# A nanobody against the YdbL-like protein DUF1318

Target, the YdbL-like protein DUF1318 from Desulfotignum: MRIKQWALYTIIGIAAVLTLADSVPAQGIKERMKERLPVIAQLKTQGIVGENNRGYLDFVGNEKTHEALIAQENQDRKTVYAHIAKQQNTSLSVVEKNRALQLIERAAPGTYVQMPDGTWVQK

Starting nanobody: QVQLVESGGGLVQAGDSLRLSCAASGRTSSILTMGWFRQAPGKERERVASILLNNGNADYADSVKGRFTISRDNAKRTLYLQMNTLKPEDTAVYYCAARFNVYDIYWGQGTQVTVSS

Here is the predicted structure of the unmutated complex.
Amino acid sequence: MRIKQWALYTIIGIAAVLTLADSVPAQGIKERMKERLPVIAQLKTQGIVGENNRGYLDFVGNEKTHEALIAQENQDRKTVYAHIAKQQNTSLSVVEKNRALQLIERAAPGTYVQMPDGTWVQK
Amino acid sequence: QVQLVESGGGLVQAGDSLRLSCAASGRTSSILTMGWFRQAPGKERERVASILLNNGNADYADSVKGRFTISRDNAKRTLYLQMNTLKPEDTAVYYCAARFNVYDIYWGQGTQVTVSS
Repeated sequence: MRIKQWALYTIIGIAAVLTLADSVPAQGIKERMKERLPVIAQLKTQGIVGENNRGYLDFVGNEKTHEALIAQENQDRKTVYAHIAKQQNTSLSVVEKNRALQLIERAAPGTYVQMPDGTWVQK
Repeated sequence: QVQLVESGGGLVQAGDSLRLSCAASGRTSSILTMGWFRQAPGKERERVASILLNNGNADYADSVKGRFTISRDNAKRTLYLQMNTLKPEDTAVYYCAARFNVYDIYWGQGTQVTVSS
């Protein structure tokens, strides 16, 4: 099954924004995130998940599939965000909000996103 | 343009219930998301609950989960907020909102809810 090029580009762009630091054992995280990219892209295209206003994936409808995969992705994101917060001498919540804005901006048309005011919308 | 008119606010005792209504008129077919926000004196406006109109997915602020329910009628021109087990901290002006896209969000004039202890 081929992923549409714009969906793959969006997932690659998101992964490129998530930088992994040498001080964290990152080899498992980077590999896991890469492996999940095609499934996450499909779930976004189907309108099953979207990007929330804290930089995490949330379900945006009643159909919930791949719950364990989404939970693992969010845990890995949180680990990365916590590392960035330490490196930047700032709070986790500041990193989460800033990444959410970047993810909203970069999301492909048709992606569900949660705006800073907390309301969901499809781009 | 869309017009949003809230109603159902009032003064109630802690533990009481209220149901807010928001009548939407005008260009309503392009609305993607509707929601309720509230603003207490001296505080910023905050989201209480919202609902995606295409699939009915509802989302709530943590402070109201389990107590408040957002819904729409069958005609999908009236938005409701059922508020149960009200607390003094729920005292605020409640605003109906309609979001058309990532840029455009429209507001009603608000309805006052006051919860006395």

The site comprised the target's strand residues from Tyr112 to Lys123, the loop residue Asp117 among them, and nearby Phe59, Val60 and Gly61. Numbering is sequential along each chain, not by an antibody scheme. All structures and effects described here came from computation, not experiment.

Initially, the nanobody's CDR1 residues Leu32 and Thr33 met target Val121 and Trp120. CDR2 contacted target Val60, Tyr112 and Trp120, while CDR3 reached target Met115, Asp117, Thr119 and Val121. Framework Phe37 lay against target Asp117 and Thr119, and Arg47 against target Gly118.

Each round mutated the parent, the best nanobody so far, and was compared with it.

## Round 1

Ser30Gly, in CDR1, sharply reduced predicted binding. Neither residue made lasting contact with the target, yet binder Asn57 lost its packing on target Val60, and binder Asp59 on target Trp120. Glycine may have loosened the loop, but the contacts do not establish a cause.

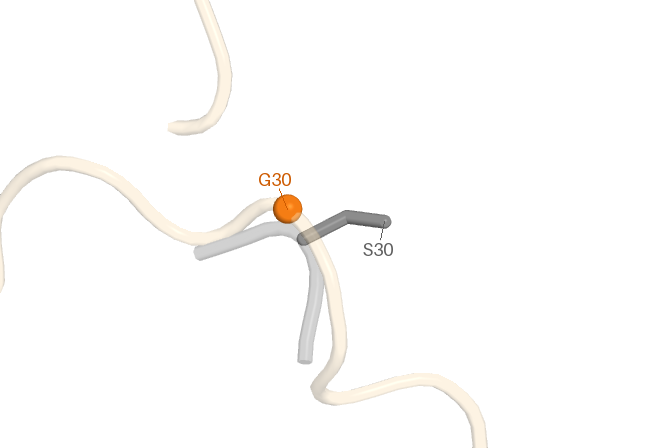
Ser30Gly, with no target residue near enough to draw; close-ups show old side chains in gray, new ones in orange and target residues in blue. These views use one predicted model apiece and draw its polar contacts as dashes; the description keeps to bonds found in a majority of the models.

## Round 2

Thr33Val, Leu52Ile, Arg99Lys and Asn101Asp together gave a large predicted loss. No reliable binding arrangement emerged. In the parent, Thr33 hydrogen-bonded to the target's Trp120 backbone, Leu52 rested against target Tyr112 and Trp120, and Arg99 formed a salt bridge with target Asp117, while Asn101 only grazed target Val121. Conservative as the mutations looked, any could have contributed.

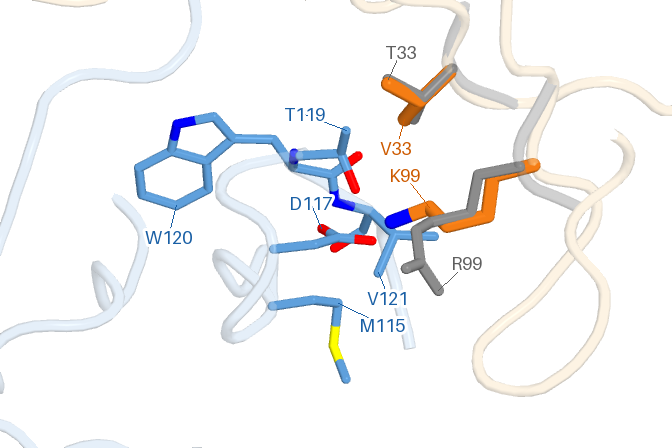
Arg99Lys and Thr33Val overlaid on the parent's pose, near target Asp117, Thr119 and Trp120.

## Round 3

Thr33Leu, in CDR1, was predicted to be strongly deleterious. The nanobody could no longer be placed with confidence. Leucine is bulkier than threonine and has no hydroxyl, so it probably could not preserve the hydrogen bond to the target's Trp120 backbone.

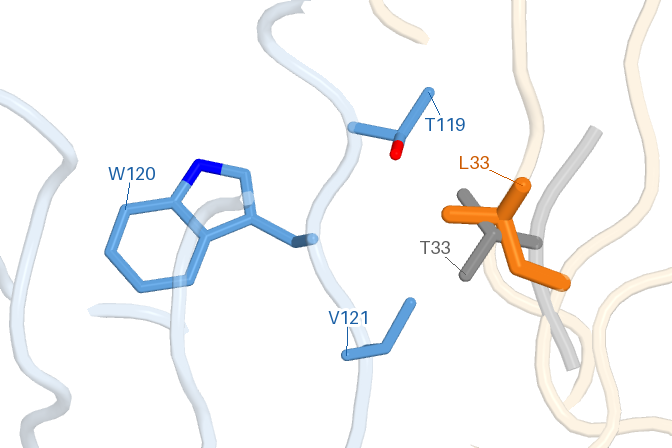
Thr33Leu beside target Thr119, Trp120 and Val121.

## Round 4

With Ser50Glu, in CDR2, predicted affinity fell steeply. Serine had only brushed target Gly118, Thr119 and Trp120. Glutamate instead hydrogen-bonded to target Thr90 as the nanobody shifted, costing the Thr33 hydrogen bond and Phe37's packing. The original position seemingly had no room for a longer, charged side chain.

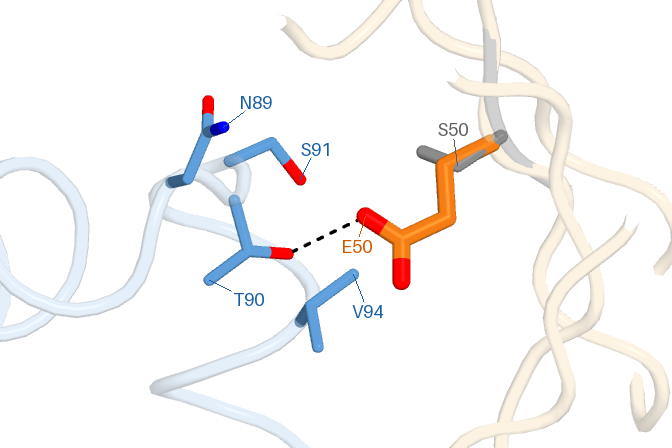
Ser50Glu near target Asn89, Thr90, Ser91 and Val94, with the parent overlaid on the new pose.

## Round 5

Asn55Ile, in CDR2, improved predicted binding. Asparagine had hydrogen-bonded to the target's Val60 backbone, whereas isoleucine packed against target Tyr112. Binder Ser50 also settled against target Thr119. Covering an aromatic ring with a nonpolar side chain plausibly outweighed a hydrogen bond that water could also supply. This variant became the parent.

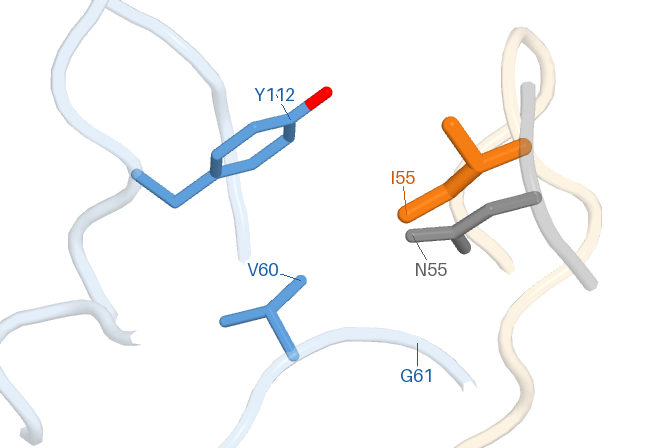
Asn55Ile beside target Val60, Gly61 and Tyr112.

## Round 6

The combination of Leu32Ile, Leu52Ile, Ile55Val and Arg99Ile underperformed badly in silico. Its placement was too uncertain to read new contacts. The first three mutations reshaped side chains that had lain against target Val121, Tyr112 and Trp120, and the fourth removed the charge facing target Asp117. Their separate effects remained unknown.

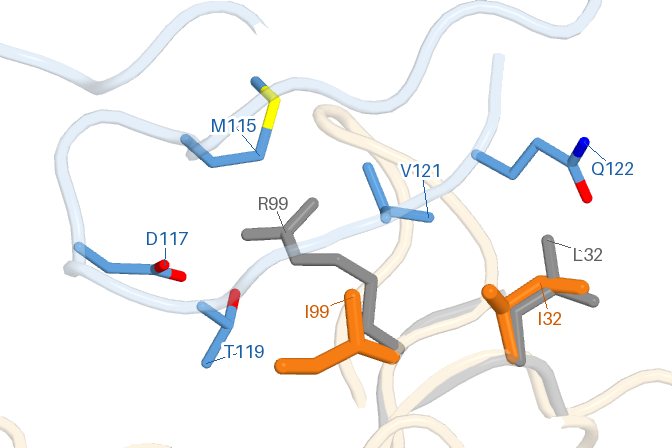
Arg99Ile and Leu32Ile overlaid on the parent's pose, near target Met115, Asp117 and Val121.

## Round 7

Arg99His, in CDR3, produced a large predicted loss. Arginine had packed against target Met115 and Val121, paired with Asp117 and hydrogen-bonded to Thr119. Histidine, shorter and mostly uncharged, merely packed against target Thr119 and Val121. Binder Leu32, Phe37 and Ser50 also lost packing, although Val102 reached target Lys123. Arginine's reach and charged, hydrogen-bonding tip probably anchored this region.

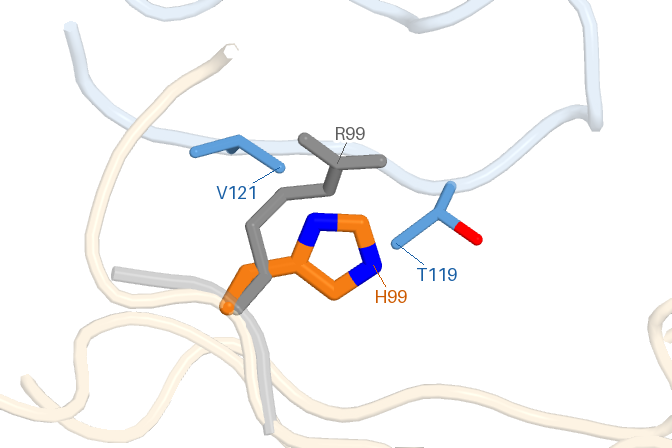
Arg99His beside target Thr119 and Val121, with the parent overlaid on the new pose.

## Round 8

Predicted binding was greatly reduced by Ile55Asn, Ala58Thr, Asn101Ser and Tyr103Asn together. The restored Asn55 only skimmed target Val60 and Tyr112, and binder Ser50 stopped packing against target Thr119. Binder positions 58, 101 and 103 had little or no contact before or after. Undoing round 5 likely contributed, though that was not isolated here.

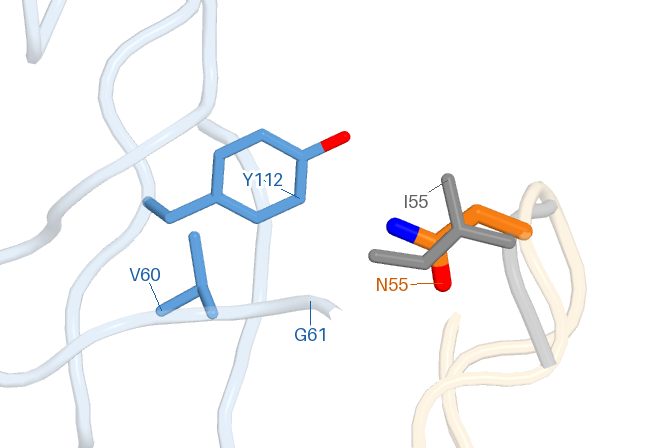
Ile55Asn beside target Val60, Gly61 and Tyr112.

## Round 9

Leu32Val, Thr33Ala, Asp59Asn and Ile105Leu were jointly predicted to be highly deleterious. Val32 scarcely reached target Val121, while Ala33 and Asn59 kept only marginal contact with target Trp120, and the hydrogen bond to its backbone disappeared. Binder position 105 stayed peripheral, and Arg47 lost packing on target Thr119. The interface appeared to loosen in several places at once.

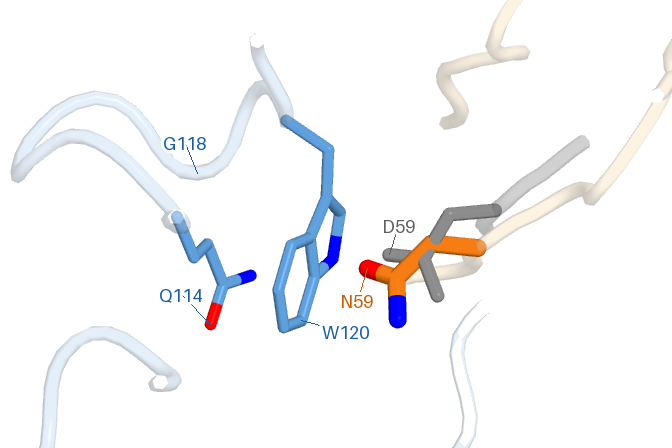
Asp59Asn beside target Gln114, Gly118 and Trp120.

## Round 10

Ser50Ile, in CDR2, made predicted affinity fall substantially. Serine had fitted against target Thr119, but isoleucine yielded no dependable model of the complex. Since both charged and nonpolar replacements had now fared poorly, size seemed the likeliest constraint.

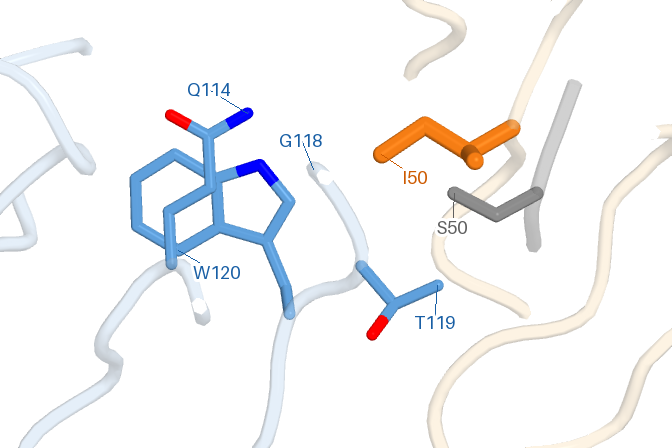
Ser50Ile facing target Gln114, Gly118, Thr119 and Trp120.

## Round 11

Leu52Phe, also in CDR2, underperformed the parent by a wide margin in silico. Leucine had nestled against target Tyr112 and Trp120, whereas the variant found no convincing orientation. Aromatic neighbours can suit phenylalanine, but this space probably required leucine's particular size and shape.

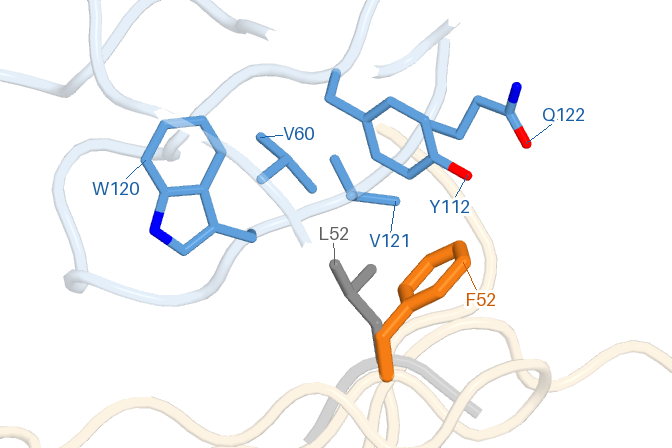
Leu52Phe overlaid on the parent's pose, near target Val60, Tyr112 and Trp120.

## Round 12

Asp59Phe, in CDR2, gave a predicted gain. Aspartate had packed against target Trp120, and phenylalanine extended that contact to target Val60, plausibly burying more nonpolar surface. Binder Asn57 gained a hydrogen bond to target Asn62, although Arg47 lost its bond to the target's Gly118 backbone and Ser50 its packing on target Thr119. The mutation was carried forward.

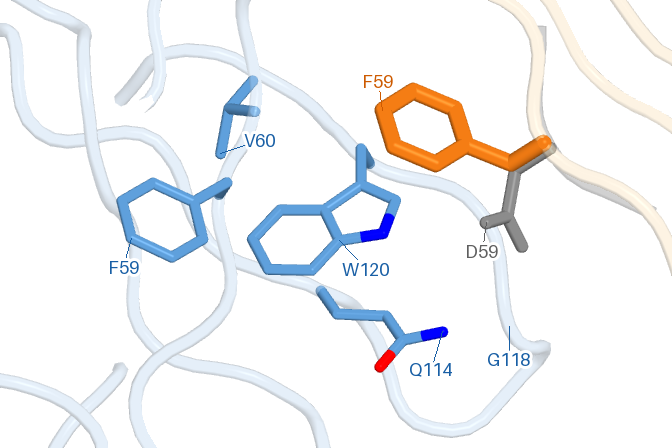
Asp59Phe in the binder, near target Phe59, Val60 and Trp120.

## Round 13

With Asn57Arg, Ala58Thr, Phe59Asp and Asn101Ser, predicted affinity rose. Asn57 had hydrogen-bonded to target Asn62 and the backbone of Val60 and Gly61. Arg57 bonded to the target's Phe59 and Val60 backbone and packed against its Val60 and Trp120, apparently taking over the role of the binder's phenylalanine.

The restored Asp59 made only faint contact with target Trp120, and Thr58 and Ser101 had little or none with the target. Binder Arg47 regained its bond to target Gly118, and Val102 reached target Lys123. No single mutation could be credited, and all four passed into the new parent.

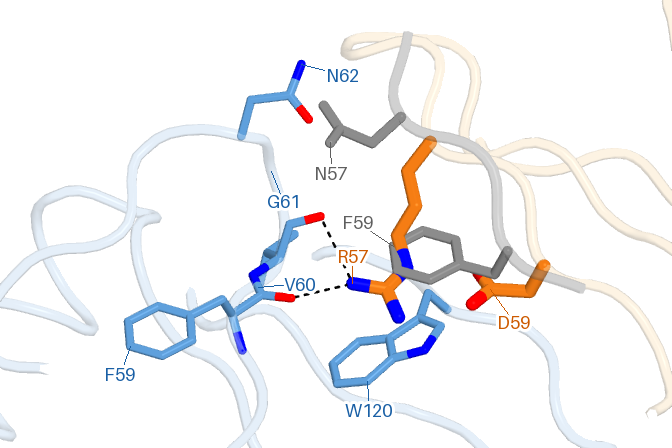
Asn57Arg and Phe59Asp in the binder, near target Phe59, Val60, Gly61, Asn62 and Trp120.

## Round 14

Combining Leu32Thr, Thr33Ala, Ser50Met and Arg99Lys severely reduced predicted binding. No trustworthy pose was found. The set altered the residues meeting target Val121, Trp120 and Asp117 and enlarged binder position 50. Lysine kept the positive charge but lacked arginine's broad hydrogen-bonding tip, though its own effect could not be separated.

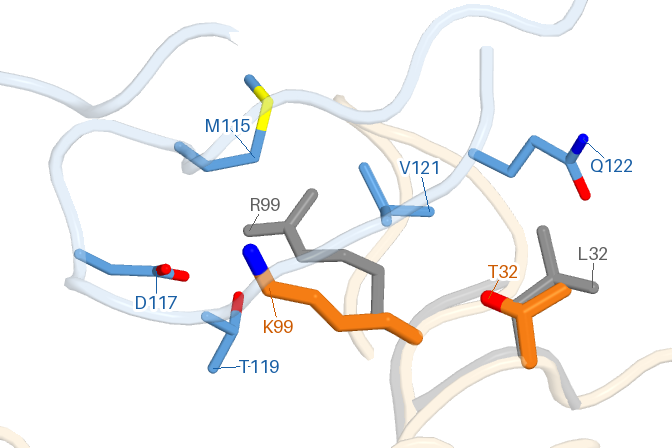
Arg99Lys and Leu32Thr overlaid on the parent's pose, near target Asp117, Thr119 and Val121.

## Round 15

Ser50Phe, Leu52His, Arg57Gln and Asp59Leu, all in CDR2, brought a major predicted loss. The binding mode became uncertain. In the parent, Leu52 and Arg57 both leaned on target Trp120, while Ser50 and Asp59 made only glancing contacts. Crowding and lost packing were both plausible causes.

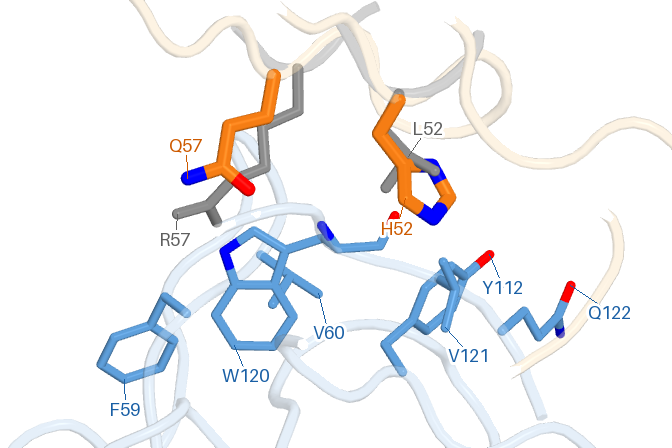
Leu52His and Arg57Gln near target Phe59, Val60, Tyr112 and Trp120.

## Round 16

Arg57Ser, in CDR2, was predicted to be deleterious. Serine kept a hydrogen bond to the target's Val60 backbone but lost arginine's bond to target Phe59 and its packing on target Val60 and Trp120. Binder Ile55 moved from target Val60 to Tyr112, Arg47 gained packing, and Val102 left target Lys123. Arginine's length therefore seemed useful, and the parent was retained.

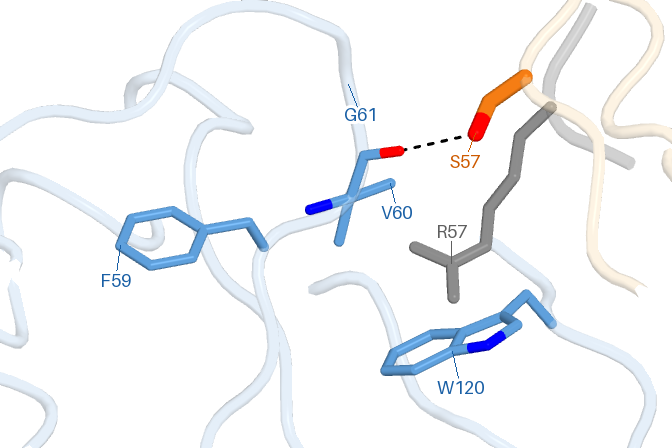
Arg57Ser beside target Phe59, Val60, Gly61 and Trp120.

## The resulting design

The best design came from round 13 and carried Asn55Ile, Asn57Arg, Ala58Thr and Asn101Ser. It far outperformed the start in silico, with a confidently modelled interface.

Final nanobody: QVQLVESGGGLVQAGDSLRLSCAASGRTSSILTMGWFRQAPGKERERVASILLNIGRTDYADSVKGRFTISRDNAKRTLYLQMNTLKPEDTAVYYCAARFSVYDIYWGQGTQVTVSS

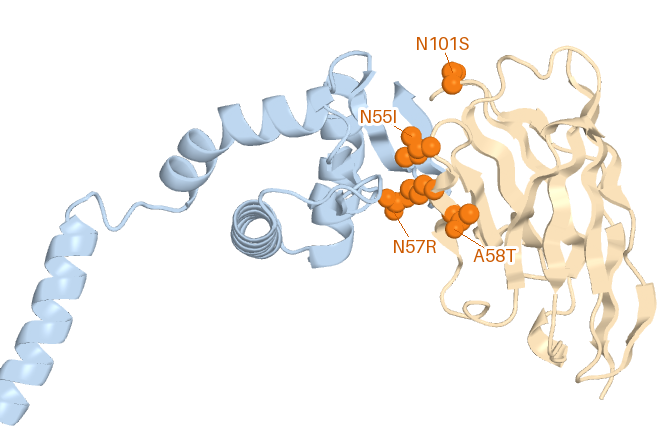
The final complex, with the target pale blue, the binder pale orange and side chains differing from the start as orange spheres.

## What this target wants from a binder

The predictions favored keeping the contacts along the target's strands. These came chiefly from binder Arg99, long and charged, at target Asp117 and Thr119; Thr33, small and hydrogen-bonding, at the target's Trp120 backbone; and Leu52, closely fitted to target Tyr112 and Trp120. Binder Leu32, Phe37 and Val102 added packing, and Arg47 and Asn54 added hydrogen bonds, though none was tested alone.

Predicted gains came around target Val60, Tyr112 and Trp120. They favored nonpolar isoleucine at binder position 55 and a large side chain spanning target Val60 and Trp120, either Phe59 or, in the best design, Arg57.

The predictions argued against enlarging binder Ser50, putting glycine at 30, shortening Arg57 to serine, or replacing Thr33, Leu52 or Arg99.